A surface of helix and loops, where charged side chains mingle with hydrophobic ones, poses a chemical problem: a binder must cover the greasy groups without stranding the polar ones away from water. Here that surface belongs to the sulfur reduction protein DsrE from Thermosulfurimonas, and the binder is a nanobody. Every structure and binding effect below is computed, not measured.

Target sequence: MRVWVVETPEAWDRLKSKLAELPREEKSEVILIKDQGVVRCPRCDPEPFRYLRQFVLDGGRLVICARSLARYGIPETRPPEFFERVPDGEVFLQELRSQGYRVESV

Starting nanobody: QVQLQESGGGLVQAGGSLRLSCAASGYTFSTYAMGWYRQAPGKEREFVAAINKFGRPLYADSVKGRFTISRDNAKNTVYLQMNSLKPEDTAVYYCAAYEGGSGEFGYWGQGTQVTVSS

Structure prediction before any mutation:
């Protein structure tokens, strides 16, 4: 079990590459968008969202930090509904660590 | 073999509501993402909504805030609650089932007509 953490705008391109390398099968990964990663709002750049929709359809969790959205002045409603909001991405990440998730920065 | 049967279509006035149902049989429903697509005359079939096996919904921008997809695994049924209907929503609505990792919806129902009068 692993969580991929997206903390910068540049990480989005690396995330796309990581998703493209995954086998075509059911997903159990968690993607967490936090800190400066939220400034590349998915609705503001719609073409990369095809891979994110596919990931969620295959069972993956796509999570975005509401505190980070607020910090950068982005309405919590702007990301698509298939993003799961959590109040604080760091608290969420620590919960996943306690459950044995391997944390990987993208 | 998966069999899908839609119901709940019909004629409704603009601003009205309609609830579509799709009953699945012949396979384990809980292993599928389920979706709704629609096709108006002379147009390509378009995505409306989907719900993954864990209950996470996805919506087309044109229906967001008006339509709600849900599933009841105990009844092997997926629903589409359609509120604030517009004439532009007029189409044949298709239920579809998606196997994880396949990249596409592989099983389709026969469709149910939804007509929204102005």
């Amino acid at each position: 079990m692993r969580v991929w953490v997206v903390e910068t705008p540049e990480a989005w391109d690396r995330l796309k590459s990581k998703l493209a390398e995954l086998p075509r099968e059911e997903k159990s990964e968690v993607i967490l968008i936090k800190d400066q990663g939220v400034v590349r709002c998915p609705r503001c750049d719609p073409e990369p969202f095809r891979y994110l929709r596919q990931f969620v359809l295959d069972g993956g969790r796509l999570v975005i930090c509401a505190r980070s959205l607020a910090r950068y002045g982005i309405p919590e409603t702007r990301p698509p509904e298939f993003f799961e909001r959590v109040p604080d991405g760091e608290v969420f990440l620590q919960e996943l660590r306690s459950q044995g998730y391997r944390v990987e920065s993208v | 073999q998966v069999q899908l049967q839609e119901s709940g279509g019909g004629l409704v006035q603009a601003g009205g509501s309609l609830r579509l149902s799709c009953a699945a049989s012949g396979y384990t429903f809980s292993t599928y993402a389920m979706g709704w697509y629609r096709q108006a005359p002379g147009k390509e079939r378009e995505f409306v909504a989907a719900i993954n096996k864990f209950g996470r919904p996805l919506y087309a921008d044109s229906v967001k805030g008006r339509f709600t997809i849900s599933r009841d695994n105990a009844k092997n049924t997926v629903y589409l609650q359609m509120n604030s209907l517009k004439p532009e929503d007029t189409a044949v609505y298709y239920c579809a089932a998606y196997e994880g990792g396949s990249g596409e919806f592989g099983y389709w129902g026969q469709g149910t007509q939804v007509t929204v009068s102005s």

Numbering runs sequentially along each chain, without an antibody scheme. Each design mutates the parent sequence, the best so far, and its mutations are dropped unless it replaces that parent.

Problem: The starting nanobody has no reliable pose, so no contacts can be assigned. Do Thr31→Arg in CDR1 and Gly100→Met in CDR3 weaken or strengthen the predicted association?

Solution: They strengthen it greatly, and this becomes the parent sequence. Met100 lies against target Glu26 and Asp58, while Arg31 finds no stable partner. Methionine's added surface may help, though neither mutation is tested alone.

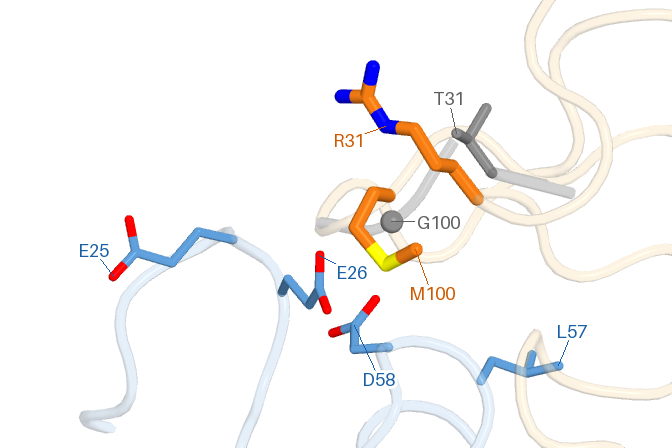
Gly100→Met and Thr31→Arg, with target Glu25, Glu26, Leu57 and Asp58; old side chains are gray, new ones orange and target residues blue. The close-ups each come from a single predicted structure, whose polar contacts are dashed; the description keeps to bonds found in a majority of the models.

Problem: Binder Ala50 in CDR2 grazes target Leu57, and the Gly101 backbone hydrogen-bonds to target Asp58. How does Ala50→Tyr with Gly101→Tyr fare against the parent sequence?

Solution: It fares far worse in prediction, with no reliable pose. Two large rings may not fit where the smallest residues sat.

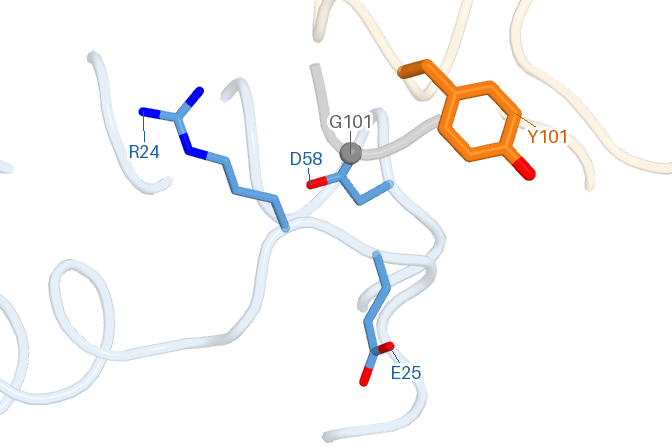
Gly101→Tyr laid onto the parent pose, with target Arg24, Glu25 and Asp58.

Problem: Binder Leu58 in CDR2 rests on target Arg53, Leu57 and Phe82, and Phe105 in CDR3 on target Leu57. Do Leu58→Pro and Phe105→Arg reduce predicted affinity?

Solution: Yes, sharply, and the pose becomes uncertain. Both mutations plausibly strip hydrophobic cover from target Leu57.

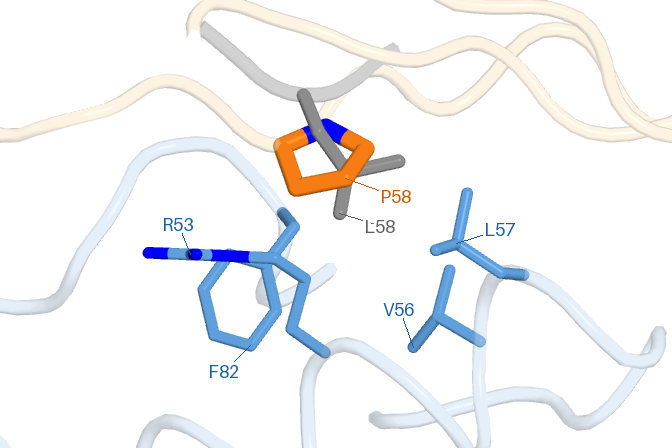
Leu58→Pro, with target Arg53, Val56, Leu57 and Phe82.

Problem: Binder Lys53 in CDR2 forms a salt bridge with target Glu26, and Gly101 bonds to target Asp58. Would Lys53→Glu with Gly101→Ser mature affinity?

Solution: No, predicted affinity erodes badly, and no convincing pose remains. Glutamate probably repels target Glu26, and serine may restrict the loop.

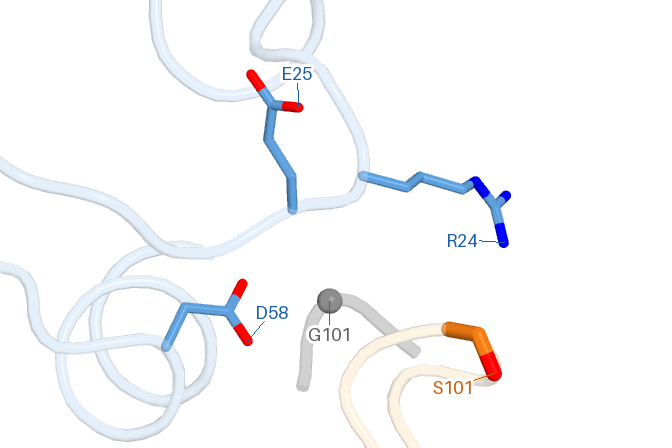
Gly101→Ser laid onto the parent pose, with target Arg24, Glu25 and Asp58.

Problem: Binder Phe54 in CDR2 touches target Gly59; Tyr98 in CDR3 lies across target Leu57 and Asp58, hydrogen-bonding to the latter. Do Phe54→Tyr and Tyr98→Ile weaken or strengthen association?

Solution: They weaken it greatly in the model, leaving the placement uncertain. Isoleucine offers neither ring nor hydroxyl, a possible cause.

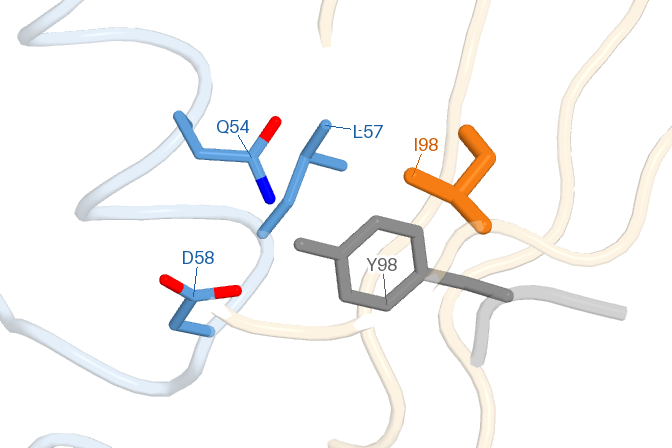
Tyr98→Ile, with target Gln54, Leu57 and Asp58.

Problem: Binder Tyr98 and Gly101 both hydrogen-bond to target Asp58. How does Tyr98→Met with Gly101→Leu compare?

Solution: It is predicted to fare far worse, without a dependable pose. Methionine cannot replace the hydroxyl's bond, and leucine may crowd the loop.

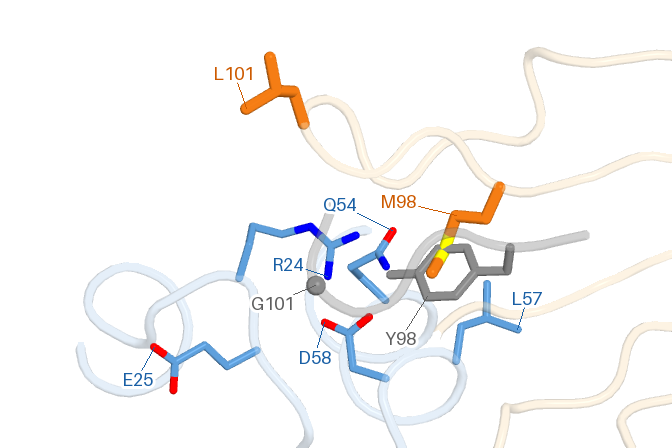
Tyr98→Met and Gly101→Leu, with target Arg24, Glu25, Gln54, Leu57 and Asp58.

Problem: Binder Tyr98 and Phe105 share target Leu57, with the tyrosine also bonding to target Asp58. Do Tyr98→Phe and Phe105→Met reduce affinity?

Solution: Yes, predicted affinity drops steeply, and no pose is convincing. Both replacements are hydrophobic, so the missing hydroxyl at 98 or ring at 105 may matter.

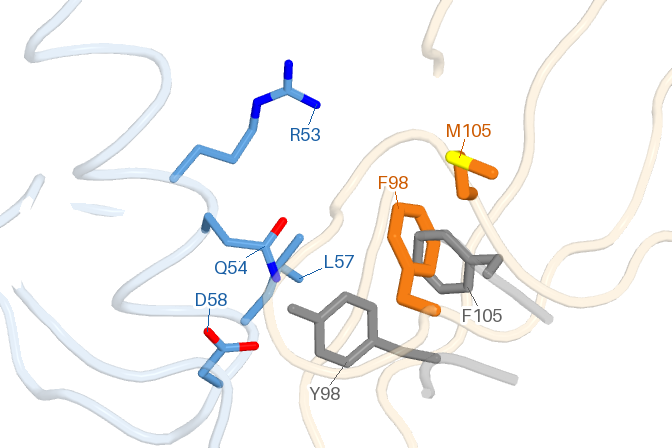
Tyr98→Phe and Phe105→Met, with target Arg53, Gln54, Leu57 and Asp58.

Problem: Binder Phe54 touches target Gly59, and Arg56 in CDR2 forms a salt bridge with target Glu84. Would Phe54→His with Arg56→Phe mature affinity?

Solution: Yes, predicted affinity matures, and this becomes the parent sequence. His54 hydrogen-bonds to the target Gly59 backbone, and Phe56 spreads over target Glu81, Phe82, Phe83 and Glu84. Binder Arg31 also gains a salt bridge to target Glu26. Together these plausibly outweigh the lost ion pair.

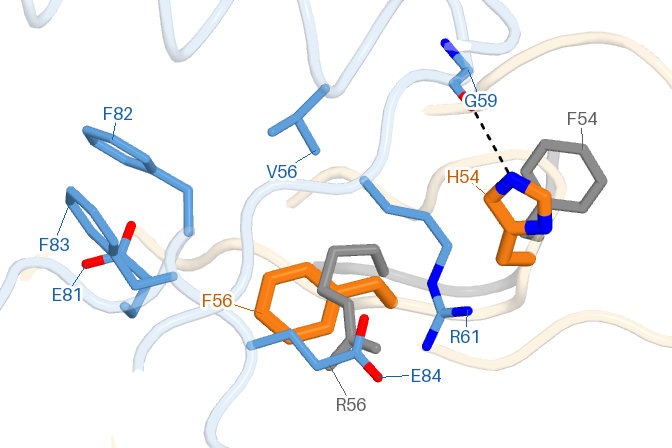
Arg56→Phe and Phe54→His, with target Gly59, Glu81, Phe82, Phe83 and Glu84.

Problem: In CDR2, Asn52 touches target Val56 and hydrogen-bonds to its backbone, while the Tyr59 backbone bonds to target Glu81. Do Asn52→Tyr and Tyr59→Lys weaken or strengthen association?

Solution: They weaken the modelled association greatly, and the pose becomes unreliable. Tyrosine may be too long to reproduce asparagine's close bond.

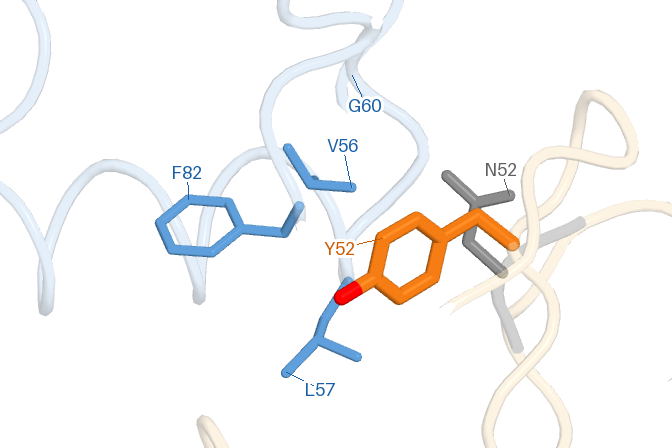
Asn52→Tyr, with target Val56, Leu57, Gly60 and Phe82.

Problem: Binder Tyr59 bonds to target Glu81, and Met100 lies against target Glu25, Glu26 and Asp58. How does Tyr59→His with Met100→Arg fare?

Solution: It fares worse in prediction. His59 only brushes target Glu81, and Arg100 holds no lasting contact. Despite the surrounding acids, position 100 seems better served by packing than by charge.

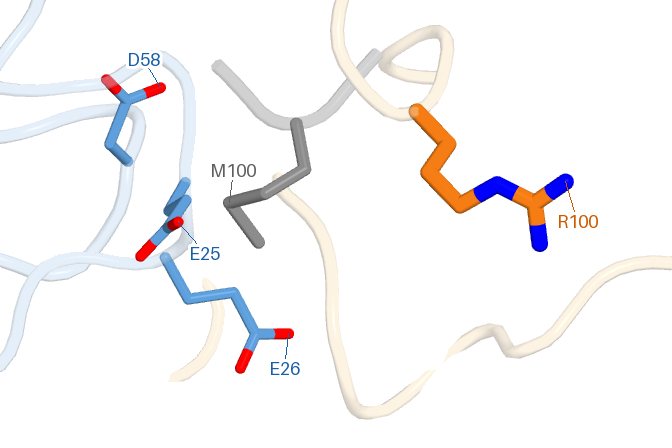
Met100→Arg, with target Glu25, Glu26 and Asp58.

Problem: Binder Tyr98 engages target Leu57 and Asp58, while Gly103 in CDR3 skims target Gln54. Do Tyr98→Leu and Gly103→Asp reduce affinity?

Solution: Yes, the predicted decrease is large. Leu98 keeps target Leu57 but loses Asp58, and Asp103 forms a salt bridge with target Arg24. That new pair apparently cannot compensate.

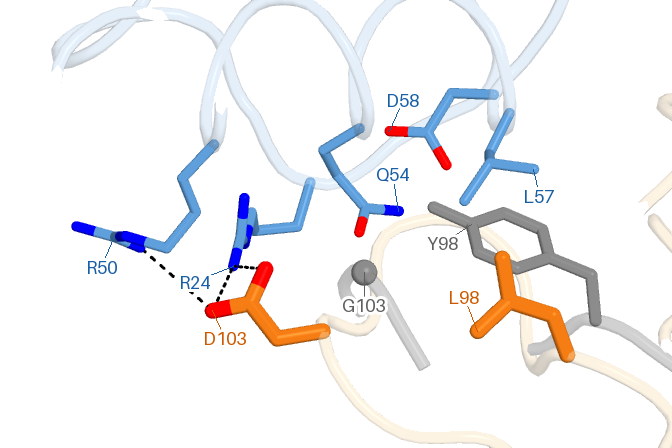
Tyr98→Leu and Gly103→Asp, with target Arg24, Gln54, Leu57 and Asp58.

Problem: Binder Tyr98 covers target Leu57 and Asp58, and the Gly101 backbone now bonds to target Gln54 and Asp58. Would Tyr98→Thr with Gly101→Ala mature affinity?

Solution: No, predicted affinity erodes severely. Thr98 has no stable contact, and Ala101 merely grazes target Arg24. Binder Met100 and Phe105 lose packing too, suggesting that CDR3 pulls away.

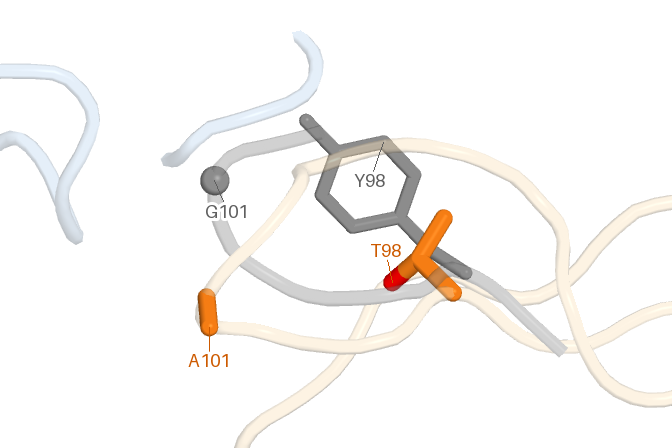
Gly101→Ala and Tyr98→Thr, with the parent laid onto the new pose and no target residue near enough to draw.

Problem: Binder Tyr59 bonds to target Glu81, and Ser102 in CDR3 brushes target Gln54 and Asp58. Do Tyr59→Val and Ser102→His weaken or strengthen association?

Solution: They weaken it in the model. Val59 makes only glancing contact with target Glu81, as does His102 with target Arg24. Binder Gly101 loses its backbone bonds while other bonds form, so the cause is unclear.

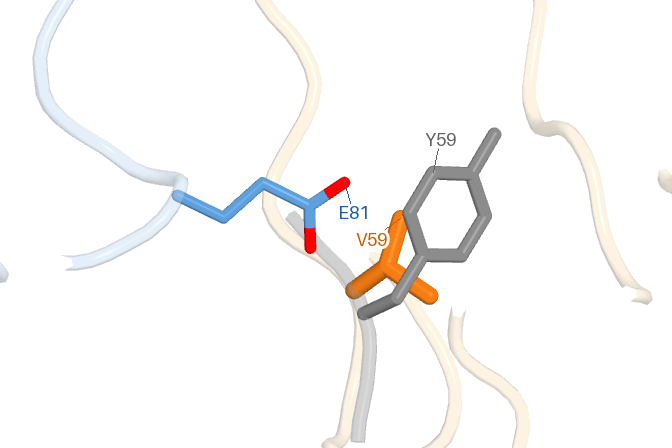
Tyr59→Val, with target Glu81.

Problem: Binder Pro57 in CDR2 skims target Glu81, and Tyr98 hydrogen-bonds to target Asp58. How does Pro57→Tyr with Tyr98→Phe compare?

Solution: It is predicted to fare far worse, with no trustworthy pose. A second setback involving Tyr98→Phe points toward the hydroxyl, though the partner mutations could contribute.

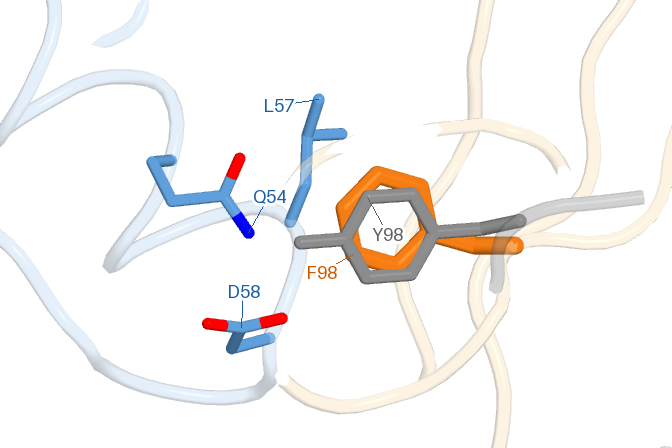
Tyr98→Phe, with target Gln54, Leu57 and Asp58.

Problem: Binder Ala33 in CDR1 and Phe105 both sit against target Leu57. Do Ala33→Tyr and Phe105→Tyr reduce affinity?

Solution: Yes, computed affinity falls sharply, and the placement is uncertain. The space around that leucine may not accept extra bulk or hydroxyls.

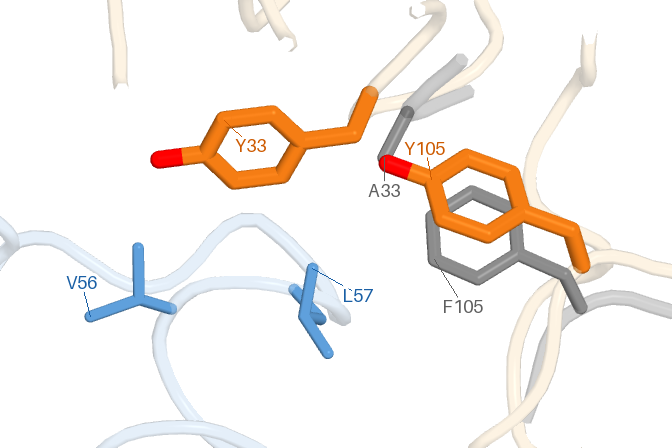
Ala33→Tyr and Phe105→Tyr, with target Val56 and Leu57.

Problem: Binder Lys53 pairs with target Glu26 and touches target Gly59, while Leu58 rests on target Phe82. Would Lys53→Asn with Leu58→Gly mature affinity?

Solution: No, predicted affinity erodes heavily. Asn53 hardly reaches lysine's former partners, and Gly58 keeps no stable contact. Giving up both a salt bridge and hydrophobic packing is the likely cost.

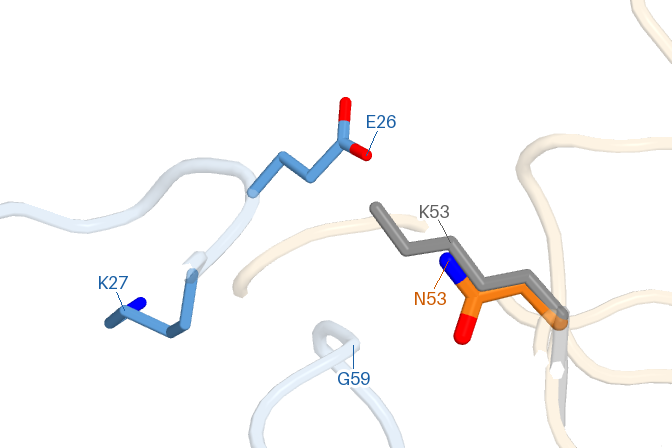
Lys53→Asn, with target Glu26, Lys27 and Gly59.

Problem: Binder His54 hydrogen-bonds to the target Gly59 backbone, and the Tyr59 backbone to target Glu81. Do His54→Asn and Tyr59→Pro weaken or strengthen association?

Solution: They strengthen the predicted association, and this becomes the parent sequence. Asn54 preserves its bond, Pro59 nestles against target Glu81, and Lys53 adds packing on target Glu26. Proline has no backbone NH to donate, so the old bond at 59 seems dispensable, perhaps because packing replaces it.

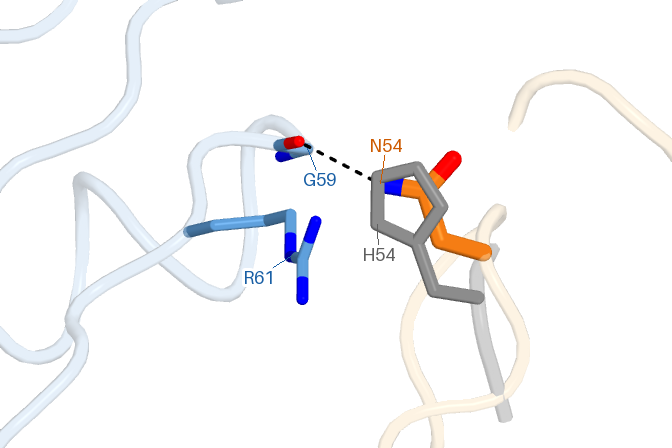
His54→Asn, with target Gly59 and Arg61.

Problem: Binder Pro57 skims target Glu81, and Glu99 in CDR3 has no stable partner. How does Pro57→Thr with Glu99→Asp fare?

Solution: It fares about equally in prediction, so the parent sequence stays. Thr57 and Asp99 remain just as peripheral. Binder Gly101 loses its backbone bonds, but new bonds from CDR3 to target Arg24 and Gln54 may offset that.

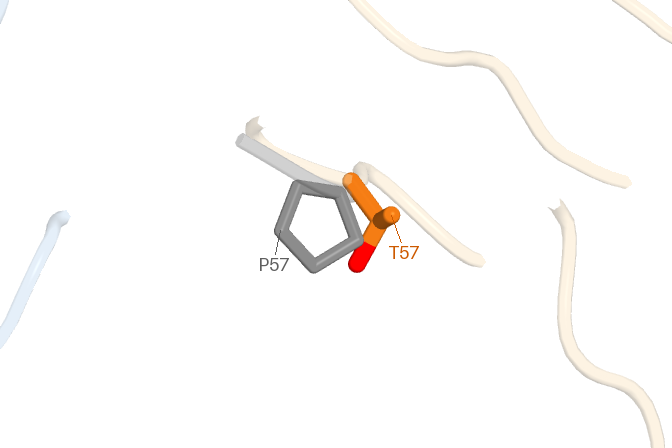
Pro57→Thr, with no target residue near enough to draw.

The best design overall carries Thr31→Arg, Phe54→Asn, Arg56→Phe, Tyr59→Pro and Gly100→Met. It is predicted to bind far better than the start, with moderate confidence in the interface.

Final sequence: QVQLQESGGGLVQAGGSLRLSCAASGYTFSRYAMGWYRQAPGKEREFVAAINKNGFPLPADSVKGRFTISRDNAKNTVYLQMNSLKPEDTAVYYCAAYEMGSGEFGYWGQGTQVTVSS

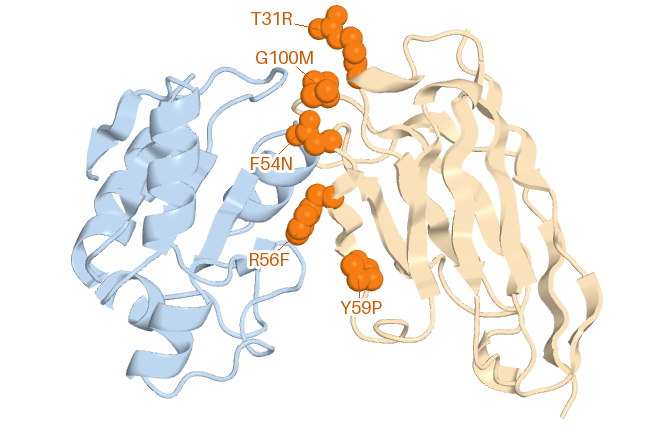
The final complex, target pale blue and binder pale orange, with side chains that differ from the start as orange spheres.

Since mutations come in pairs, single-position preferences remain inferences. The predictions favor hydrophobic cover for target Val56, Leu57 and Phe82, supplied by binder Leu58, with Phe105 on the leucine and Phe56 on the phenylalanine. Around target Asp58 they favor tyrosine at binder 98, offering both ring and hydroxyl, methionine at 100 and glycine at 101.

They also favor positive binder residues facing target acids, with Arg31 and Lys53 at Glu26 and framework Lys64 at Glu81, which binder Pro59 also touches. Compact polar side chains, binder Asn52 and Asn54, suit the backbone of target Val56 and Gly59. The predictions argue against bulky rings at binder 33, 50 and 52, losing the positive charge at 53, arginine at 100, and replacing Leu58, Tyr98, Gly101 or Phe105.